Scientist: The target is a flagellar motor switch protein FliN-like C-terminal domain-containing protein from Terriglobia.

Target sequence: MALVDLTKQLAQQAILSATKEPPPPPPAGVGAVILAQIGAMQKALKDDEELIVLFQNAGERLRVMEIFLAAPQVAVLSGMDANRVLTRVISPVETLELVTKTVKVQPGAKPARVNLVTQKPKDSNAR

Starting minibinder: SRRMLRELRRPRRMLREARRLEPRAARRLERVLDEYVAGEIGGEDFFYAGLRVKRTVPDESFAEYFWQILAAASDVLRRHQ

The predicted pose of the binder on its target:
């Protein structure tokens, strides 16, 4: 087998891989979209601004400091309630309603950013 | 305050125990607490930094212990603000 023939096979295999469209990725889930929205809002903030993220459900009011997608369908919110008690909320993503406000921090204060954390799927594309 | 420092003995003891299992994360959380006690950061900065430290702990059971430390320290700081 000549070297040119092997090179042709490798090029043809690369072309077939490039033209064989892999299946489209699944649509981003509700939780991923929520985090992307908040991420974009925080990216647009000025250096003296912060985003206040509030959760309210059934008597719980939380200033959210971290949103963790434990699974595509489940979020864990960490933050402080109205009495500054460190609190977690475990919620299906489809029932989350979050209020955001952009506020200017006091001079000399360090603006806060909400931690946005996803649990990366293990080898979803590499089987 | 002296009362606040006395009440911080429990979360500091929990941090000492955590150093045996996750020494890097425990040292980071202790430094963040020391910065708050020294007045170098505010209470919200302490909580944000503490949550970030907890996220560096790969074992879920140890991460839950760090959350418990953070919650215990948070209660003390809230009562003495």
């Amino acid at each position: 087998m000549a070297l040119v023939d092997l090179t042709k096979q490798l090029a043809q295999q690369a072309i077939l891989s490039a033209t064989k469209e892999p299946p489209p990725p699944p649509p981003a889930g509700v939780g991923a979209v929520i985090l992307a929205q908040i991420g974009a809002m925080q990216k647009a903030l000025k250096d003296d601004e912060e985003l206040i993220v509030l959760f309210q459900n059934a008597g719980e009011r939380l200033r959210v400091m971290e949103i963790f997608l434990a699974a595509p369908q489940v979020a864990v919110l960490s933050g402080m309630d109205a009495n500054r008690v460190l609190t977690r909320v475990i919620s299906p993503v489809e029932t989350l309603e979050l209020v955001t406000k952009t506020v200017k921090v006091q001079p000399g204060a360090k603006p806060a950013r909400v931690n946005l954390v996803t649990q990366k799927p293990k080898d979803s594309n590499a089987r | 305050s002296r009362r606040m420092l006395r009440e911080l003995r429990r979360p500091r003891r929990m941090l000492r125990e955590a150093r045996r299992l996750e020494p890097r994360a425990a040292r980071r959380l202790e430094r963040v607490l020391d910065e708050y006690v020294a007045g170098e950061i505010g209470g919200e900065d302490f909580f944000y930094a503490g949550l970030r430290v907890k996220r560096t702990v790969p074992d879920e059971s140890f991460a839950e212990y760090f959350w418990q430390i953070l919650a215990a320290a948070s209660d003390v700081l809230r009562r003495h603000q």

Every structure and binding effect we discuss is a computational prediction, not a measurement.

Is the binder worse after G43L, in its helix 3?

Colleague: No, it is predicted to bind far better. Glycine makes no lasting contact, whereas leucine rests against target R84, and binder E44 now reaches target M80. Leucine probably helps by covering the hydrocarbon stretch of the arginine. This variant becomes the parent, the design that further mutations build on.

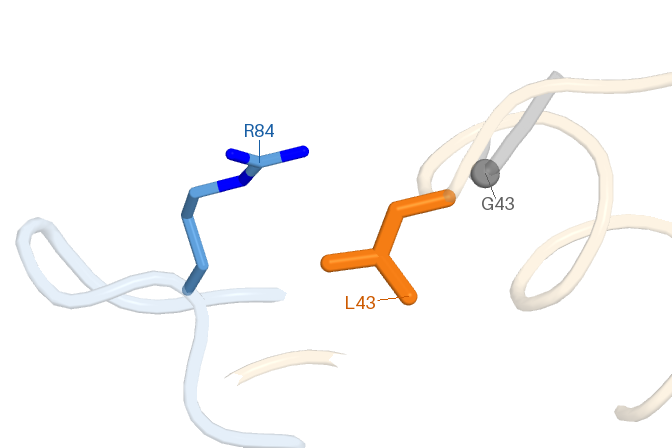
G43L beside target R84, with the old side chain gray, the new one orange and the target blue. In every panel, a dashed line is a polar contact in that particular model; the description keeps to bonds found in a majority of the models.

Scientist: Does Q81N, at the binder's tail, strengthen, weaken or preserve binding?

Colleague: It preserves it, by this estimate. Both amide side chains only graze target R84, so shortening the residue seems to change little. The parent keeps Q81.

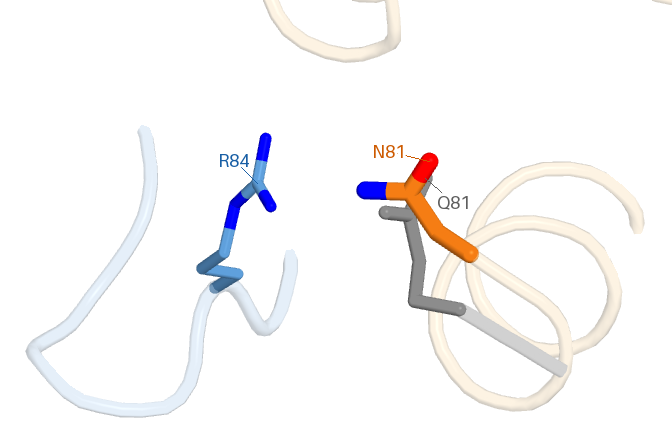
Q81N beside target R84.

Scientist: Rank L51S, in helix 3, against the parent.

Colleague: The parent is predicted to bind more strongly. Leucine sits against target S78, while serine hydrogen-bonds to target E66. Binder L43 and F47 gain contacts, but binder W67 and L70 lose theirs with target T87 and L86, respectively. The hydrogen bond apparently cannot repay the lost nonpolar bulk.

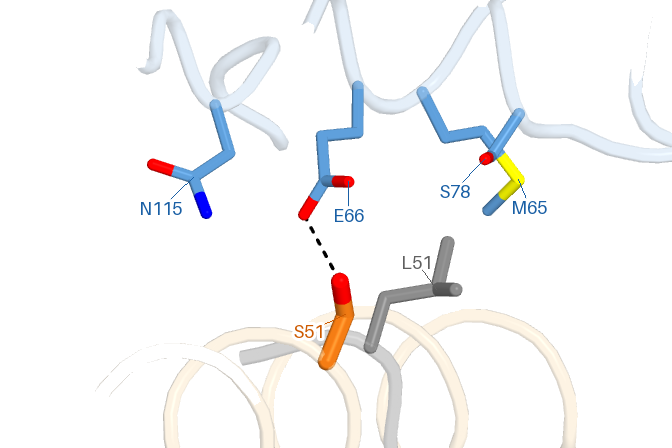
L51S among target M65, E66, S78 and N115.

Scientist: Would swapping the parent for L51E improve our hit?

Colleague: No, the prediction is a large setback. Glutamate gives up the contact with target S78 and puts a negative charge near target E66, which probably repels it. Binder R52 also loses its hydrogen bond to the backbone of target R113. A new salt bridge from binder E60 to target K122 does not appear to compensate.

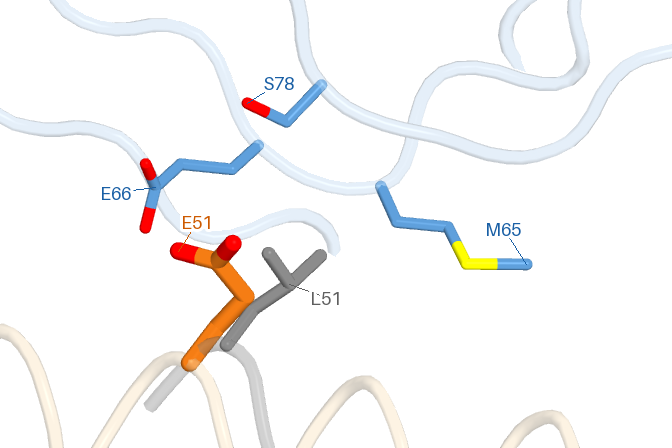
L51E among target M65, E66 and S78.

Scientist: Is the binder worse with R55N in helix 3 and W67F in helix 4?

Colleague: No, its modelled binding is about the same. Arginine forms a salt bridge with target E66 and lies against target F68 and V117; asparagine offers only a hydrogen bond to E66. Phenylalanine keeps tryptophan's contacts with target L86 and R88 but drops S78 and T87. The contacts don't explain why these losses are tolerated. The parent stays.

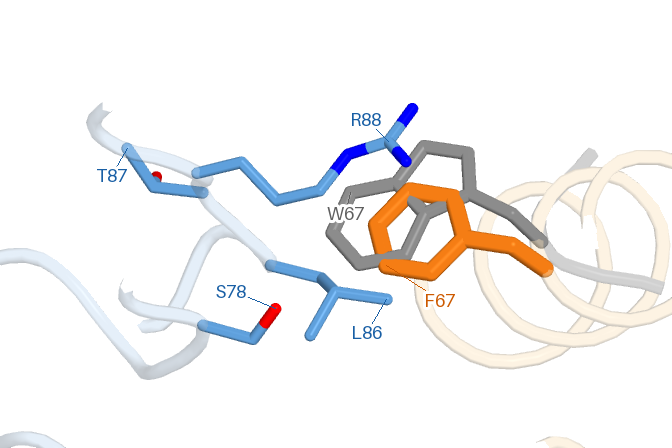
W67F among target S78, L86, T87 and R88.

Scientist: What is your best estimate for E44D with L51P, both in helix 3?

Colleague: They weaken predicted binding greatly. Glutamate pairs with target R63 and touches target M65 and M80, whereas aspartate pairs with target R84 instead. Proline leaves target S78, hardly reaches target E66 and may distort the helix. Either mutation could be responsible.

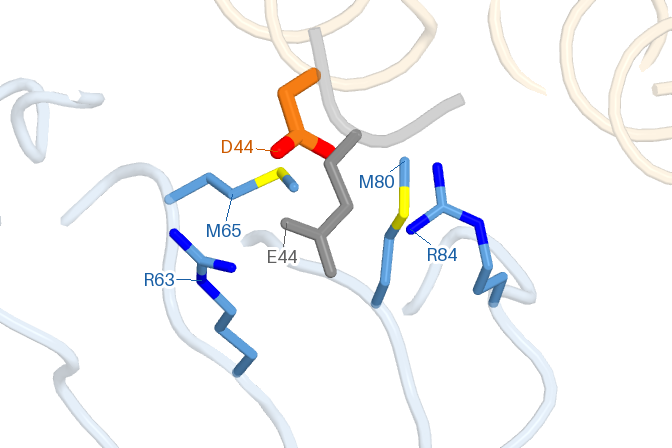
E44D among target R63, M65, M80 and R84.

Scientist: Which binds more strongly, the parent or Y48V in helix 3?

Colleague: The parent, by a wide computed margin. Tyrosine spans target M65 and A112, but valine reaches only M65, and binder R52 loses its hydrogen bond to target R113. This suggests the position needs the reach of a ring.

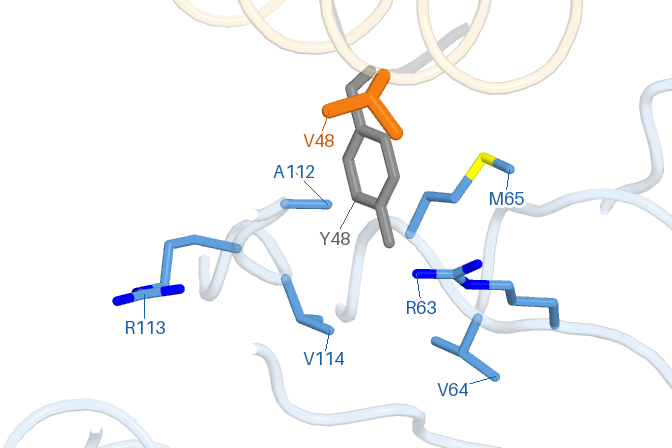
Y48V among target R63, M65, A112 and R113.

Scientist: Would R55W be an improvement?

Colleague: No, it is predicted to be a lateral change. Tryptophan still covers target F68 and V117, and it lies against target E66, with a hydrogen bond replacing the salt bridge. A positive charge therefore seems dispensable if both packing and a polar link survive. R55 stays.

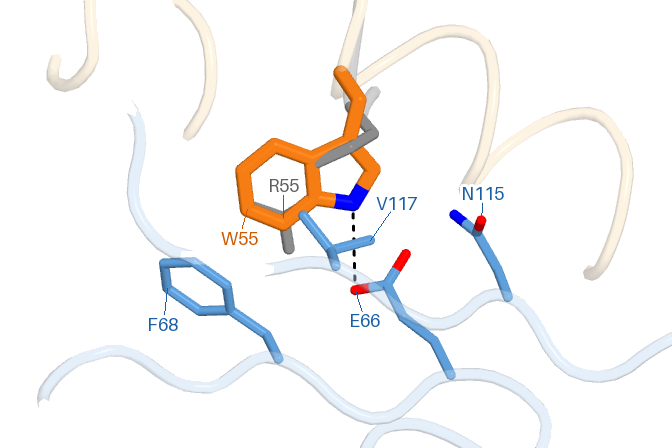
R55W among target E66, F68, N115 and V117.

Scientist: Is the binder worse after L51I?

Colleague: No, it is expected to bind better. Leucine touches target S78, while isoleucine adds target M65, E66 and L86. The two are equal in size, so branching nearer the backbone probably fits these strands more closely. The gain comes even though binder K54 now sits near the like charge of target R88. L51I joins G43L in the parent.

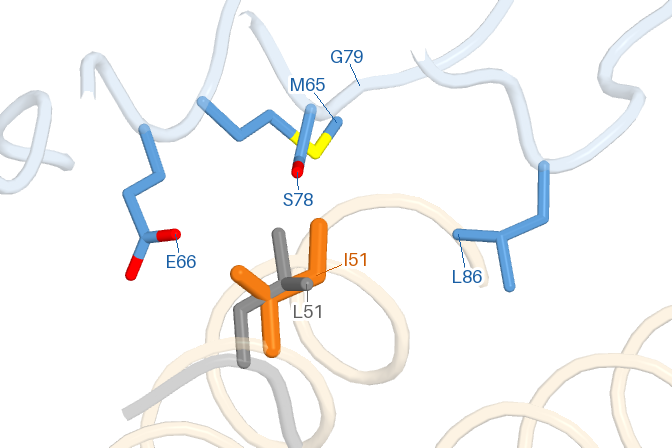
L51I among target M65, E66, S78, G79 and L86.

Scientist: Does F47W, in helix 3, strengthen, weaken or preserve binding?

Colleague: It weakens it, by this estimate. Both rings meet target M65, M80 and R84, but the neighbours change: binder L43, E44 and I51 lose contact with target R84, M80 and S78, respectively. The larger ring may crowd them away from the surface.

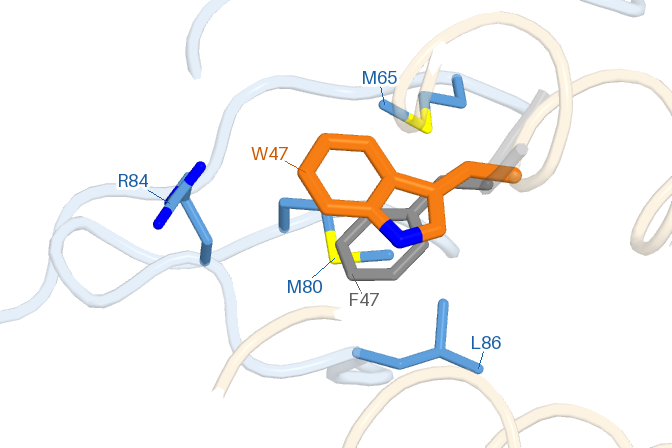
F47W among target M65, M80, R84 and L86.

Scientist: Rank F47L with Y48F against the parent.

Colleague: The variant appears stronger in the predictions. Leucine 47 keeps target M65 and M80 but releases R84. Phenylalanine 48, lacking tyrosine's hydroxyl, keeps target M65 and A112 and adds R63 and R113. That ring may settle more snugly, but neither mutation can be credited alone. Both enter the parent.

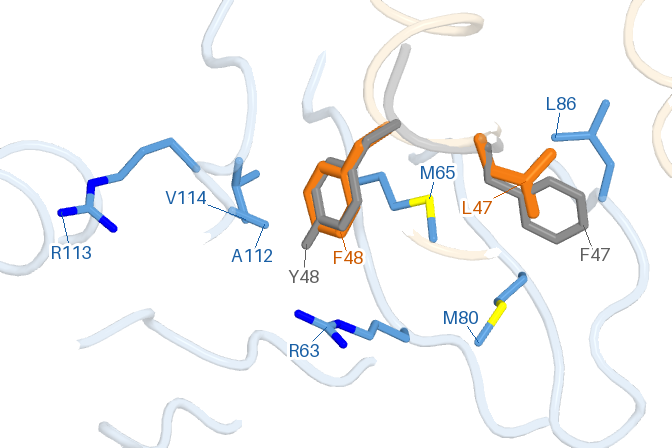
F47L and Y48F among target R63, M65, M80, A112 and R113.

Scientist: Would switching to E64F, in helix 4, improve our hit?

Colleague: No, it is a predicted setback. Glutamate forms a salt bridge with target R88, which phenylalanine merely brushes. The ring seems to find nothing that replaces the charge pair.

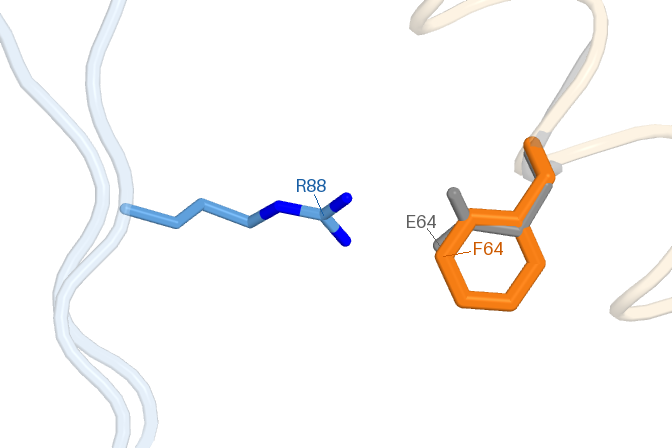
E64F beside target R88.

Scientist: Is the binder worse with R55L plus E60N, in helices 3 and 4?

Colleague: Yes, its computed binding is far worse. Leucine touches target E66 and V117 but loses the salt bridge to E66 and the contact with target F68. Neither residue at binder position 60 holds a steady contact. That points toward R55L, though this pair alone cannot establish it.

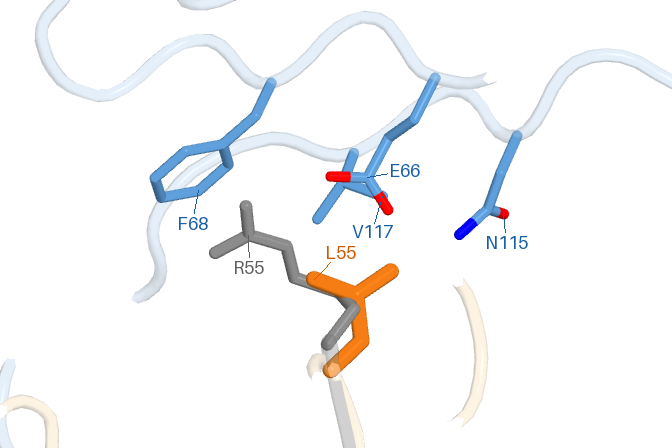
R55L among target E66, F68, N115 and V117.

Scientist: What do you estimate for R55N alone?

Colleague: It weakens predicted binding. Asparagine trades the salt bridge with target E66 for a hydrogen bond and falls short of target F68 and V117, which may account for the cost. It is tolerated alongside W67F in an earlier parent, so its effect seems to depend on the surrounding sequence.

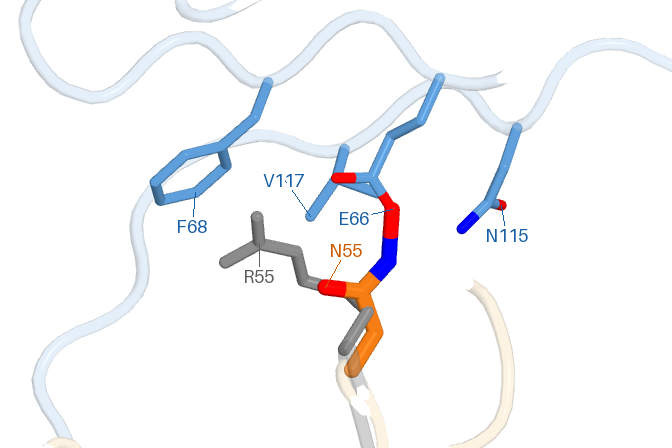
R55N among target E66, F68, N115 and V117.

Scientist: Which binds more strongly, R52Y in helix 3 or the parent?

Colleague: Neither; they look equivalent as modelled. Arginine hydrogen-bonds to target N115 and the backbone of target R113. Tyrosine loses those bonds but still leans on N115, so they may contribute little overall. The parent keeps R52.

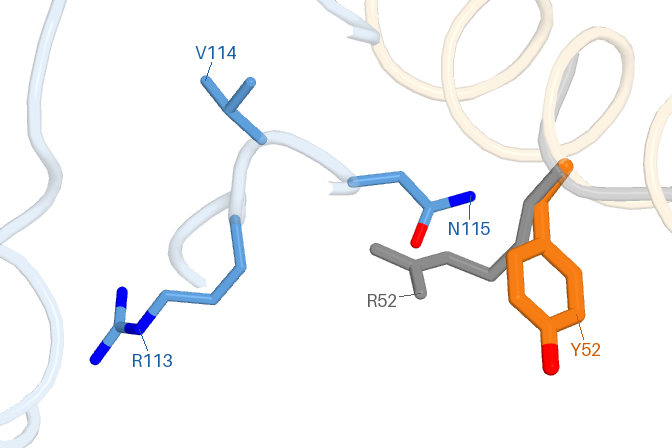
R52Y beside target R113, V114 and N115.

Scientist: Would L47A improve on the parent?

Colleague: No, the prediction is a sideways move. Alanine still touches target M65 and M80, and binder L43 takes over from binder E44 in contacting M80. The position appears to tolerate shrinking better than enlargement to tryptophan. L47 stays.

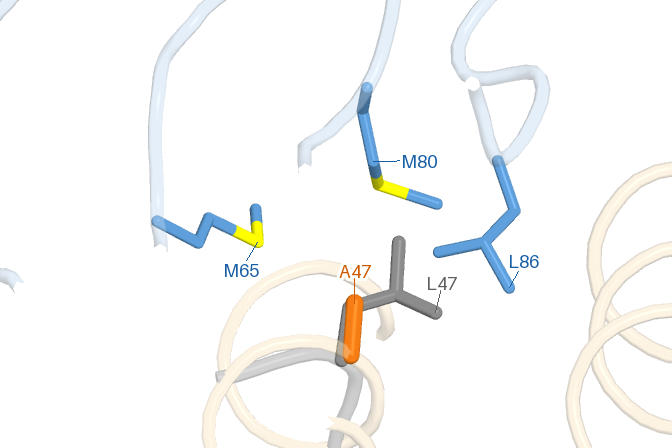
L47A among target M65, M80 and L86.

Scientist: Is the binder worse after R55L alone?

Colleague: Yes, it is predicted to bind far worse, so the large loss does not require E60N. Of arginine's contacts with target E66, F68 and V117, leucine here keeps only V117. Unlike arginine, tryptophan or asparagine, its side chain cannot donate a hydrogen bond, which may leave E66 without a polar partner.

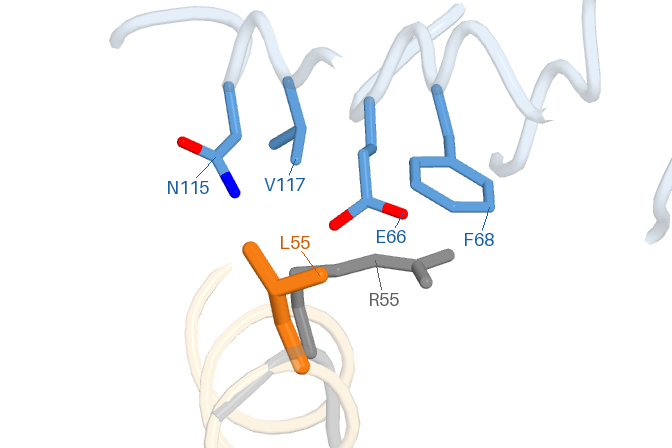
R55L among target E66, F68, N115 and V117.

Scientist: Which design ranks best overall?

Colleague: The one carrying G43L, F47L, Y48F and L51I. It is predicted to bind far better than the start, and its interface is modelled with confidence.

Its sequence: SRRMLRELRRPRRMLREARRLEPRAARRLERVLDEYVAGEIGLEDFLFAGIRVKRTVPDESFAEYFWQILAAASDVLRRHQ

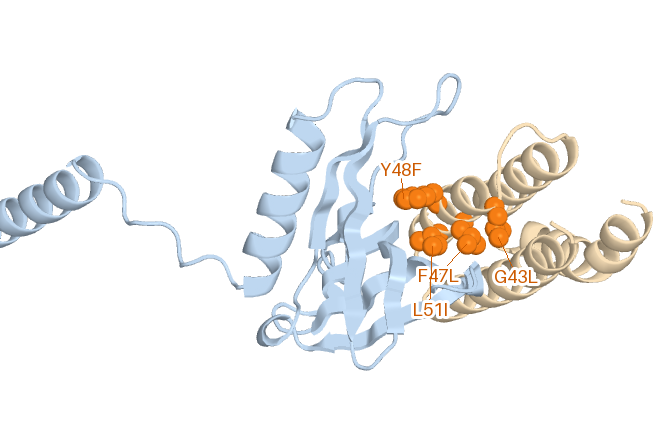
The final complex, with the target pale blue, the binder pale orange and the side chains changed by G43L, F47L, Y48F and L51I as orange spheres.

Scientist: What does this target want from a binder?

Colleague: The predictions favor a closely fitting nonpolar face on helix 3, laid across the target's strands. That means leucine at 43 against target R84, an aromatic ring at 48 spanning target M65 and A112, and isoleucine at 51 among target M65, E66, S78 and L86. At 47, a modest side chain such as leucine or alanine suffices over target M65 and M80.

Around that face, they favor partners for the target's charges. Position 55 does best with a long hydrogen-bond donor, arginine or tryptophan, that engages target E66 while covering F68 and V117. Glutamate at 64 pairs with target R88. The best design also keeps binder E44 paired with target R63 and binder W67 over target L86 and R88, though no variant isolates either. Positions 52 and 81 tolerate the mutations tried.

The predictions argue against serine or glutamate at 51, valine at 48, tryptophan at 47, phenylalanine at 64, and E44D combined with L51P. At 55, they make asparagine a risk and leucine a choice to avoid.